Mutating a minibinder against a Streptomyces CdiI immunity protein domain-containing protein

Target sequence: MRRGGDYEHAETPRTDWEWGKQFPELQTLLGGYFHQDFSRFYASHREALDDFLDANGSETIDEASKEIGSFLTSVEDDSELEQAAQILGLQVYPPENVPLRRWLRDILGILQHQRP

Starting binder sequence: MRARRRLRNLIKNFDRMIARLIRTERRRNPGASPEETLAVVERYIRDREQFLLNQALRILAEAA

Modelled complex:
């Protein structure tokens, strides 16, 4: 019987639970609004975002803004960013094939404009 | 109190989604029976069950 290697844990990916713990409000936005049934609810990505803004108070919107900023800063690889967004529940492409990172920056700008 | 607010928001947002789904399905399919609309809502709930459960469990774990 062959023995395994000496390293066991340093490269273990962050789990779905850990992503949701670190980015709970981003998970609510991405998985709650941009899921596989998106087109049954909304005619556009902006309509979905407006519904999120209407459904939540300033405290939650502020938390979502901080989470998007942290997500973009801490996940520098675009492939990893896409994988993490899918783990958080995203199942809809950004509008007009805008890259995910740019779309999240656009969303962040919109959320920051809604702050009192 | 952060966890309690998040659980309340989760429930509220799910309720809002169900209400919106009913509204959009009636607009798109005005001849649909109540049973047909209910089937769409039931499918949505089934498809979202695990996502919502995971969010709720995480919120409750934070409250412990």

Nothing here is measured: all structures and outcomes are computed predictions.

1. How would E25D change the starting binder's interaction with the target?

Prediction: It would weaken it greatly. Glu25, on the binder's first helix, forms a salt bridge with target Arg40. Aspartate keeps the charge but makes no lasting contact, probably because it is one carbon shorter. Binder Leu21 and Val40 also lose touch with that arginine. The starting sequence remains the working design.

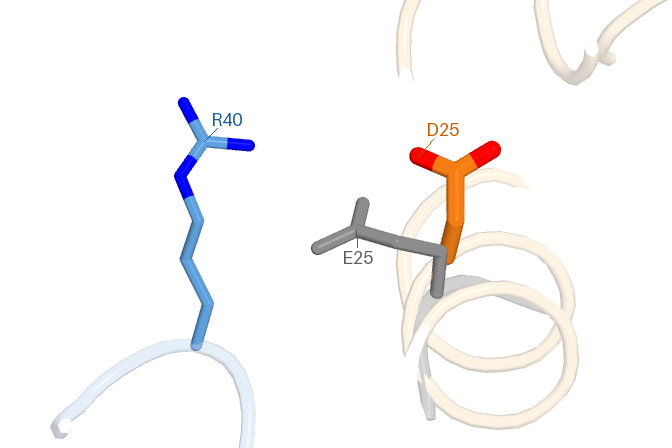
E25D beside target Arg40, with the old side chain gray, the new one orange and target residues blue. Each close-up shows one of several predicted models, with close polar atoms joined by dashes; the discussion ignores those that don't recur across predictions.

2. Is K12L a mutation I'd regret ordering, as far as binding goes?

Prediction: Not really; modelled binding is about the same. Lys12, on the binder's first helix, donates a hydrogen bond to the backbone of target Ala55, which a leucine side chain cannot do. Elsewhere, binder Leu57 meets target Trp17, while binder Arg2 loses its salt bridge to target Glu63. The lysine's bond appears dispensable, but the mutation is not kept.

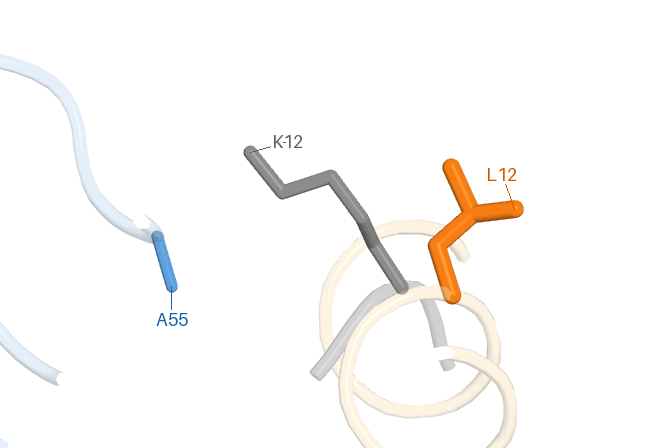
K12L shown with target Ala55.

3. What happens to binding when the binder carries F51V?

Prediction: It probably deteriorates sharply. Phe51, on the binder's second helix, lies against target Gln27, Gly31 and Gly32. Glycines leave a helix's backbone exposed, offering a surface that suits a flat ring. Valine seems too short to reach it and makes no stable contact, and binder Gln55 loses its hydrogen bond to target Thr28. Phe51 stays.

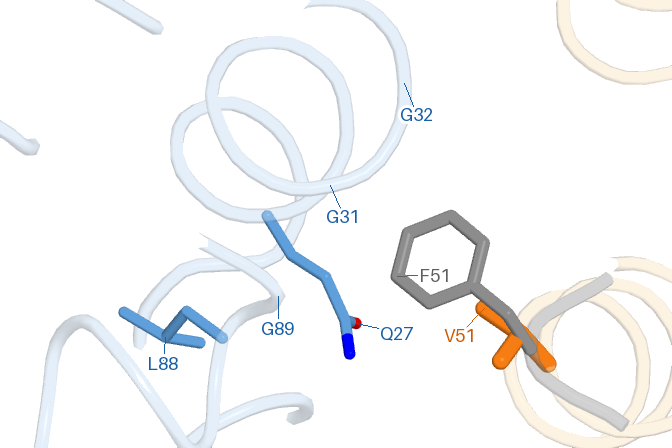
F51V with target Gln27, Gly31, Gly32, Leu88 and Gly89.

4. Would L21M help or hurt the interaction with the target?

Prediction: Hurt, and badly. Leu21, on the binder's first helix, rests against target Arg40 and Phe41, whereas methionine touches only Phe41. Binder Tyr44 gains contact with target Arg40, but binder Thr24 and Val40 lose theirs, and binder Met17 parts from target Phe41. Leucine's branched shape may organize this cluster better than a flexible chain does. The mutant is set aside.

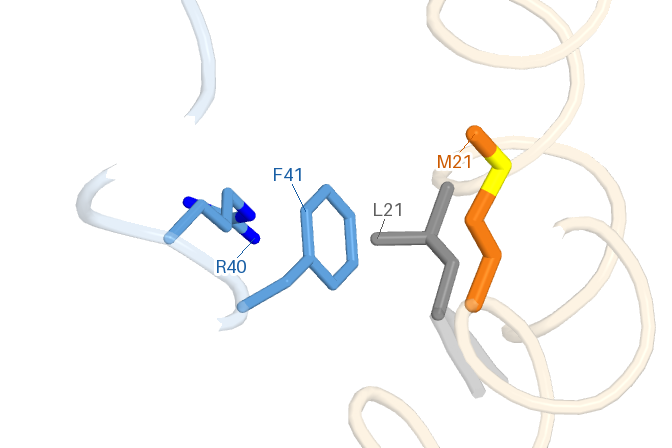
L21M next to target Arg40 and Phe41.

5. I'm curious: does R6W leave the target bound more firmly than the working design does?

Prediction: No, far less firmly. Arg6, early in the binder's first helix, leans on target Pro24 and forms salt bridges with target Glu25 and Glu63. With tryptophan, the binder cannot be placed reliably, so its new contacts are unknown. Losing a positive charge beside these acids is a plausible cause. Arg6 is retained.

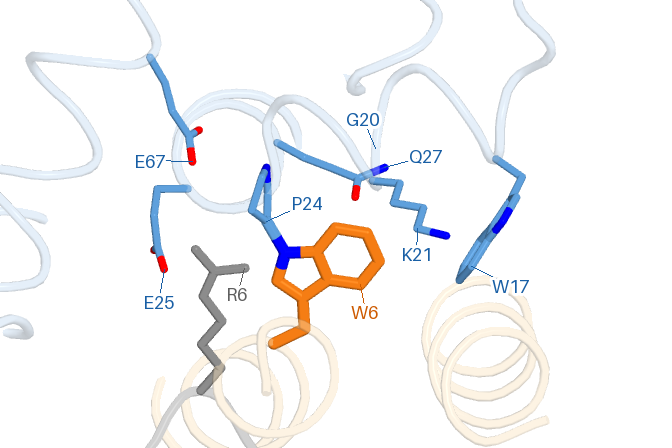
R6W with target residues including Trp17, Pro24 and Glu25.

6. Would swapping the working design for the N13L mutant improve our hit?

Prediction: No, it would be a setback. Asn13, on the binder's first helix, hydrogen-bonds to target Asn56. Leucine instead settles against target Gly32 and Tyr33, while binder Val40 leaves target Arg40 and binder Phe51 leaves target Gln27. The new packing apparently fails to repay these losses, and the mutation is dropped.

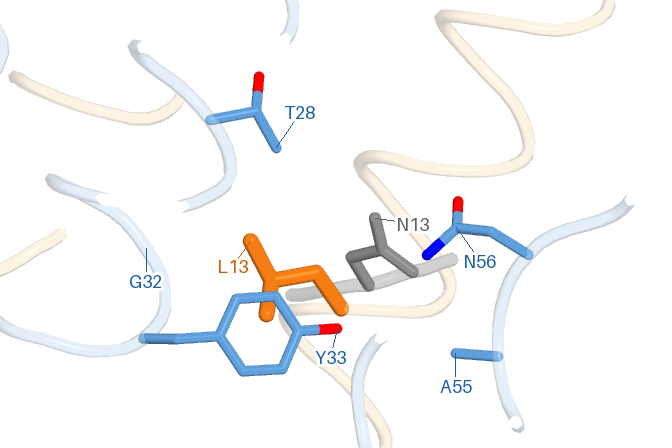
N13L among target Thr28, Gly32, Tyr33, Ala55 and Asn56.

7. How would R16M change the interaction with the target?

Prediction: It would weaken it severely. Arg16, on the binder's first helix, pairs with the charges of target Asp51 and Asp54 and touches target Ala55. The mutant yields no trustworthy arrangement of the complex. Methionine is long but neutral, which suggests that this acidic patch needs the positive charge. Arg16 stays.

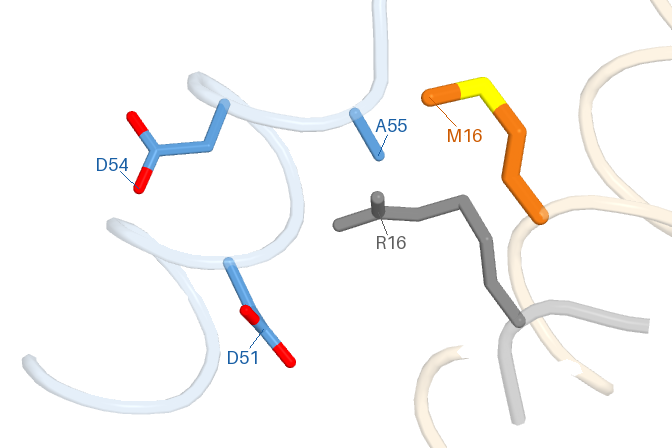
R16M with target Asp51, Asp54 and Ala55.

8. Would I regret ordering M17Y, binding-wise?

Prediction: Probably; computed binding gets much worse. Met17, on the binder's first helix, nestles against target Tyr33 and Phe41. Tyrosine keeps Phe41 but trades Tyr33 for target His35 and Asp37, hydrogen-bonding to the latter. Meanwhile binder Arg20 loses its salt bridge to target Glu47, and binder Leu21 loses target Arg40. The rigid ring may unsettle its neighbors, and it is not adopted.

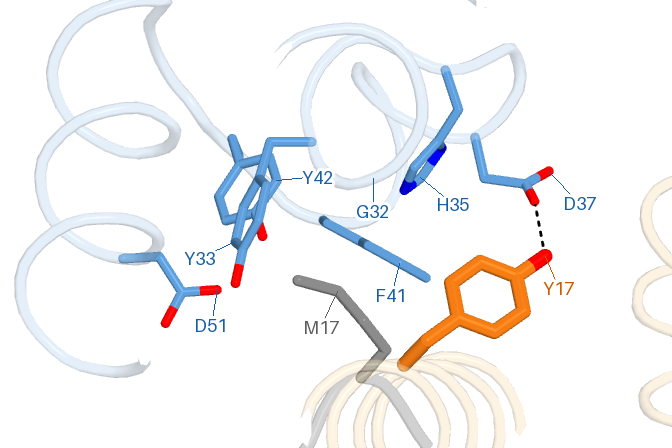
M17Y with target residues including Tyr33, His35, Asp37 and Phe41.

9. What happens to binding when the binder carries N9K?

Prediction: It probably improves. Asn9, on the binder's first helix, only grazes target Thr60. The longer lysine hydrogen-bonds to target Asn56 and Thr60. That reach seems to outweigh the loss of salt bridges from binder Arg2 to target Glu63 and from binder Arg5 to target Glu59. N9K joins the working design.

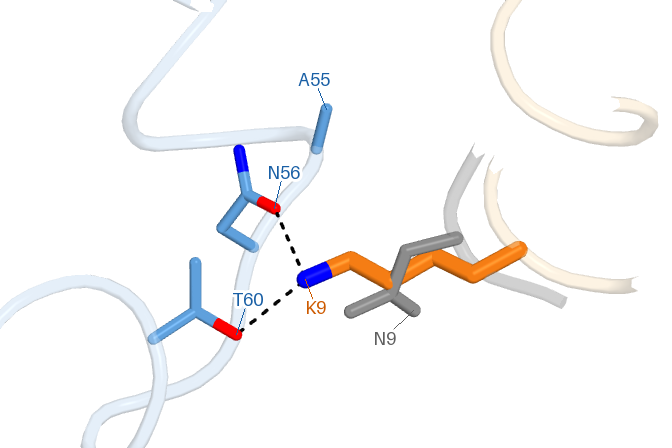
N9K beside target Ala55, Asn56 and Thr60.

10. Would F51M help or hurt the interaction?

Prediction: Hurt, by a wide margin. Methionine at this second-helix position still reaches target Gln27 and Gly31, but gives up the ring's contact with target Gly32. Taken with the valine mutant, this suggests that hydrophobicity is not enough and that the surface favors a broad, flat partner. The binder keeps Phe51.

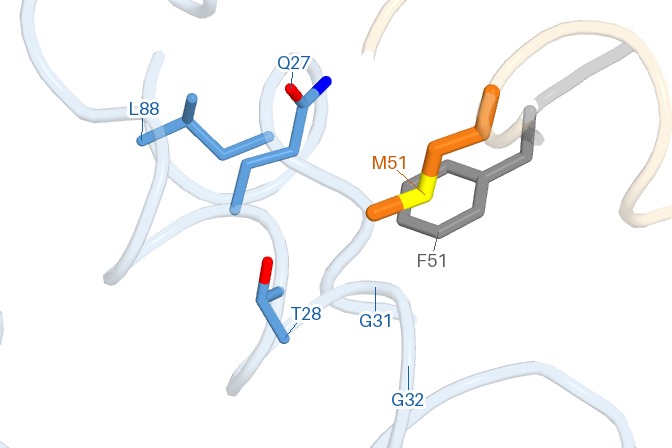
F51M with target Gln27, Thr28, Gly31, Gly32 and Leu88.

11. I'd appreciate your insight: does adding R48Q to the working design hold the target more firmly?

Prediction: Yes, more firmly. Arg48, on the binder's second helix, hydrogen-bonds to the backbone of target Gly31 and touches target His35. Glutamine keeps only the hydrogen bond. Binder Asp47 now sits against target Gln36 and Asp37, and binder Arg16 bonds to target Tyr33, although binder Thr24 loses contacts. A smaller, neutral donor may let the surfaces settle together better. R48Q is carried forward with N9K.

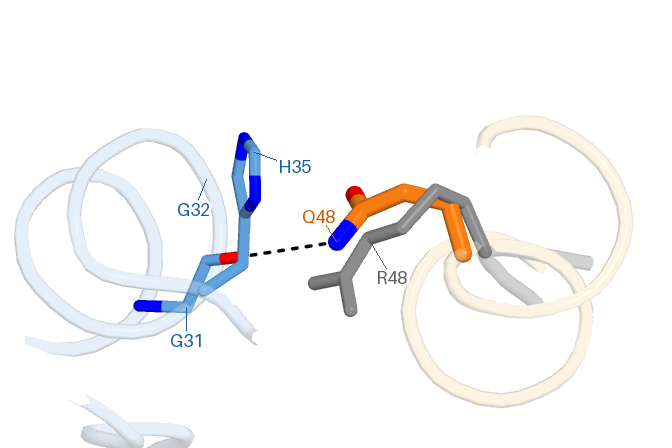
R48Q near target Gly31, Gly32 and His35.

12. Would replacing the working design with its R20Q mutant improve our hit?

Prediction: No, it would be a major setback. Arg20, on the binder's first helix, lies along target Phe41 and Tyr42 and forms salt bridges with target Glu47 and Asp51. With glutamine, the binder's position on the target is uncertain. A shorter, uncharged side chain presumably cannot serve both the rings and the acids. Arg20 remains.

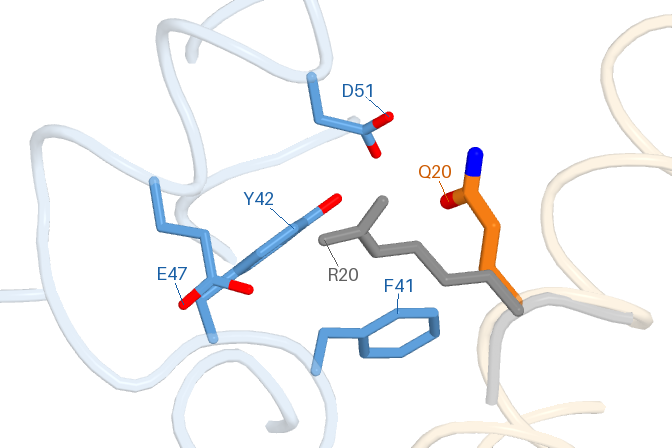
R20Q laid onto the earlier design's pose, with target Phe41, Tyr42, Glu47 and Asp51.

13. How would N29Y change the interaction with the target?

Prediction: It likely wouldn't change it. Asn29 sits in a binder loop and has no persistent contact with the target, and tyrosine merely brushes target Arg40. The position seems too peripheral for the ring to add much, so the working design is left as it is.

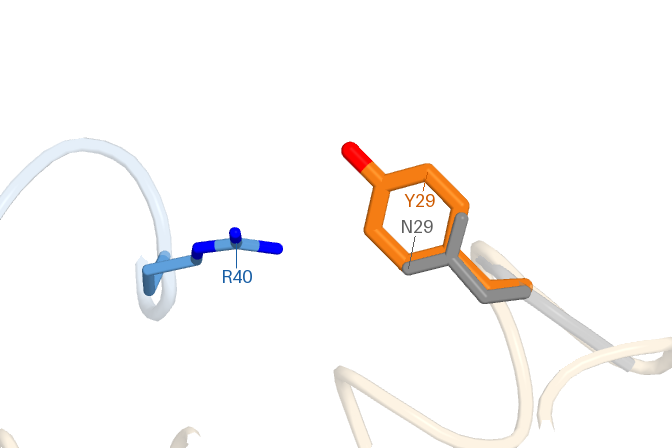
N29Y shown with target Arg40.

14. Is L21F an order I'd regret, where binding is concerned?

Prediction: Probably; expected binding falls steeply. Like binder Leu21, phenylalanine touches target Arg40 and Phe41, and it also reaches target Asp37. On the binder's second helix, however, Val40, Tyr44 and Asp47 lose their packing with target Arg40, His35 and Gln36, respectively. The larger ring may crowd that helix away from the target. The mutant is discarded.

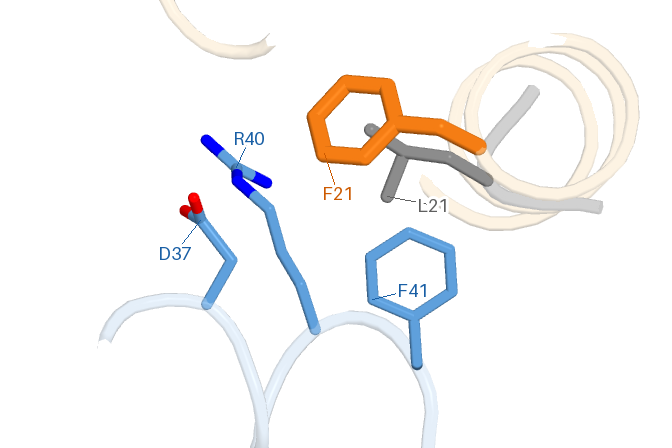
L21F beside target Asp37, Arg40 and Phe41.

15. What happens to binding when the binder carries M17R?

Prediction: It probably deteriorates a great deal. Arginine hydrogen-bonds to target Tyr33 and the backbone of target Gly32, but abandons methionine's contact with target Phe41. Binder Arg16 also loses its own bond to Tyr33. As with tyrosine at this first-helix site, new hydrogen bonds seem a poor exchange for methionine's pliable, nonpolar fit. Met17 stays.

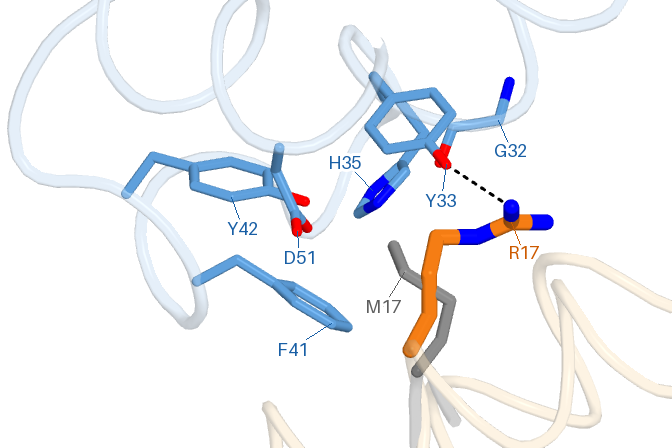
M17R with target residues including Gly32, Tyr33 and Phe41.

16. Would L21M help or hurt now that the working design carries N9K/R48Q?

Prediction: Hurt, again badly. Methionine keeps leucine's contact with target Phe41 but not with target Arg40, and binder Met17 comes away from target Tyr33 and Phe41. Gains elsewhere, including a salt bridge from binder Lys9 to target Glu25, do not appear to compensate. The similar result in both backgrounds points to a need for leucine's shape, and Leu21 is retained.

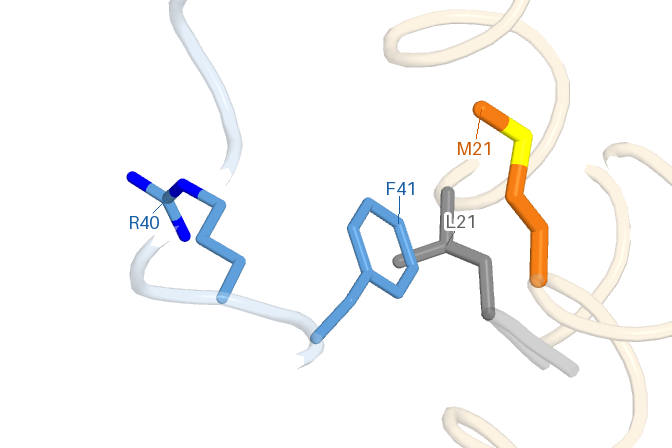
L21M in the N9K/R48Q binder, with target Arg40 and Phe41.

The best design overall is N9K/R48Q, which has a confidently modelled interface and is predicted to bind far better than the start.

Final binder sequence: MRARRRLRKLIKNFDRMIARLIRTERRRNPGASPEETLAVVERYIRDQEQFLLNQALRILAEAA

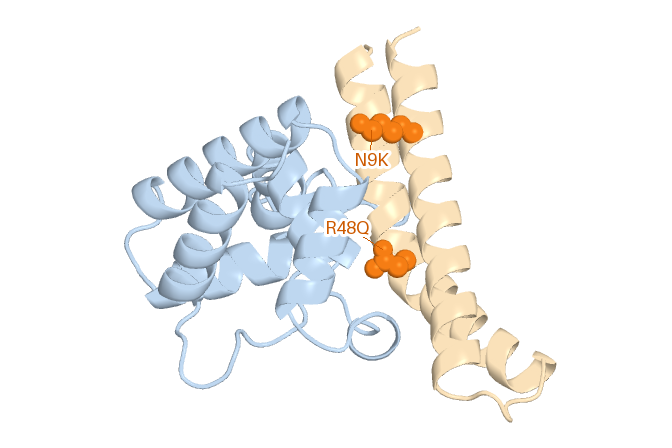
The final complex, with the target pale blue, the binder pale orange and the N9K/R48Q side chains as orange spheres.

What does this target want from a binder?

On the binder's first helix, the predictions favor Arg16 and Arg20 facing the acidic patch around target Asp51, nonpolar Met17 and Leu21 against target Phe41, and a glutamate at 25 long enough to reach target Arg40. They also favor Arg6 and Lys9, although neither is among the final model's main contacts, so their roles are less certain. Position 13 does better with asparagine than with leucine.

On the binder's second helix, the predictions favor the flat ring of Phe51 over target Gly31 and Gly32, and a neutral glutamine at 48 to bond with the backbone of Gly31. Binder positions 12 and 29 tolerate the mutations tried, without gain.

The predictions argue against neutralizing binder Arg6, Arg16 or Arg20, shortening Glu25, removing the ring at 51, placing bulky polar groups at 17, or exchanging Leu21 for a more flexible or larger side chain. Even conservative swaps can be costly in these models, and a new contact is worth judging alongside what its neighbors lose.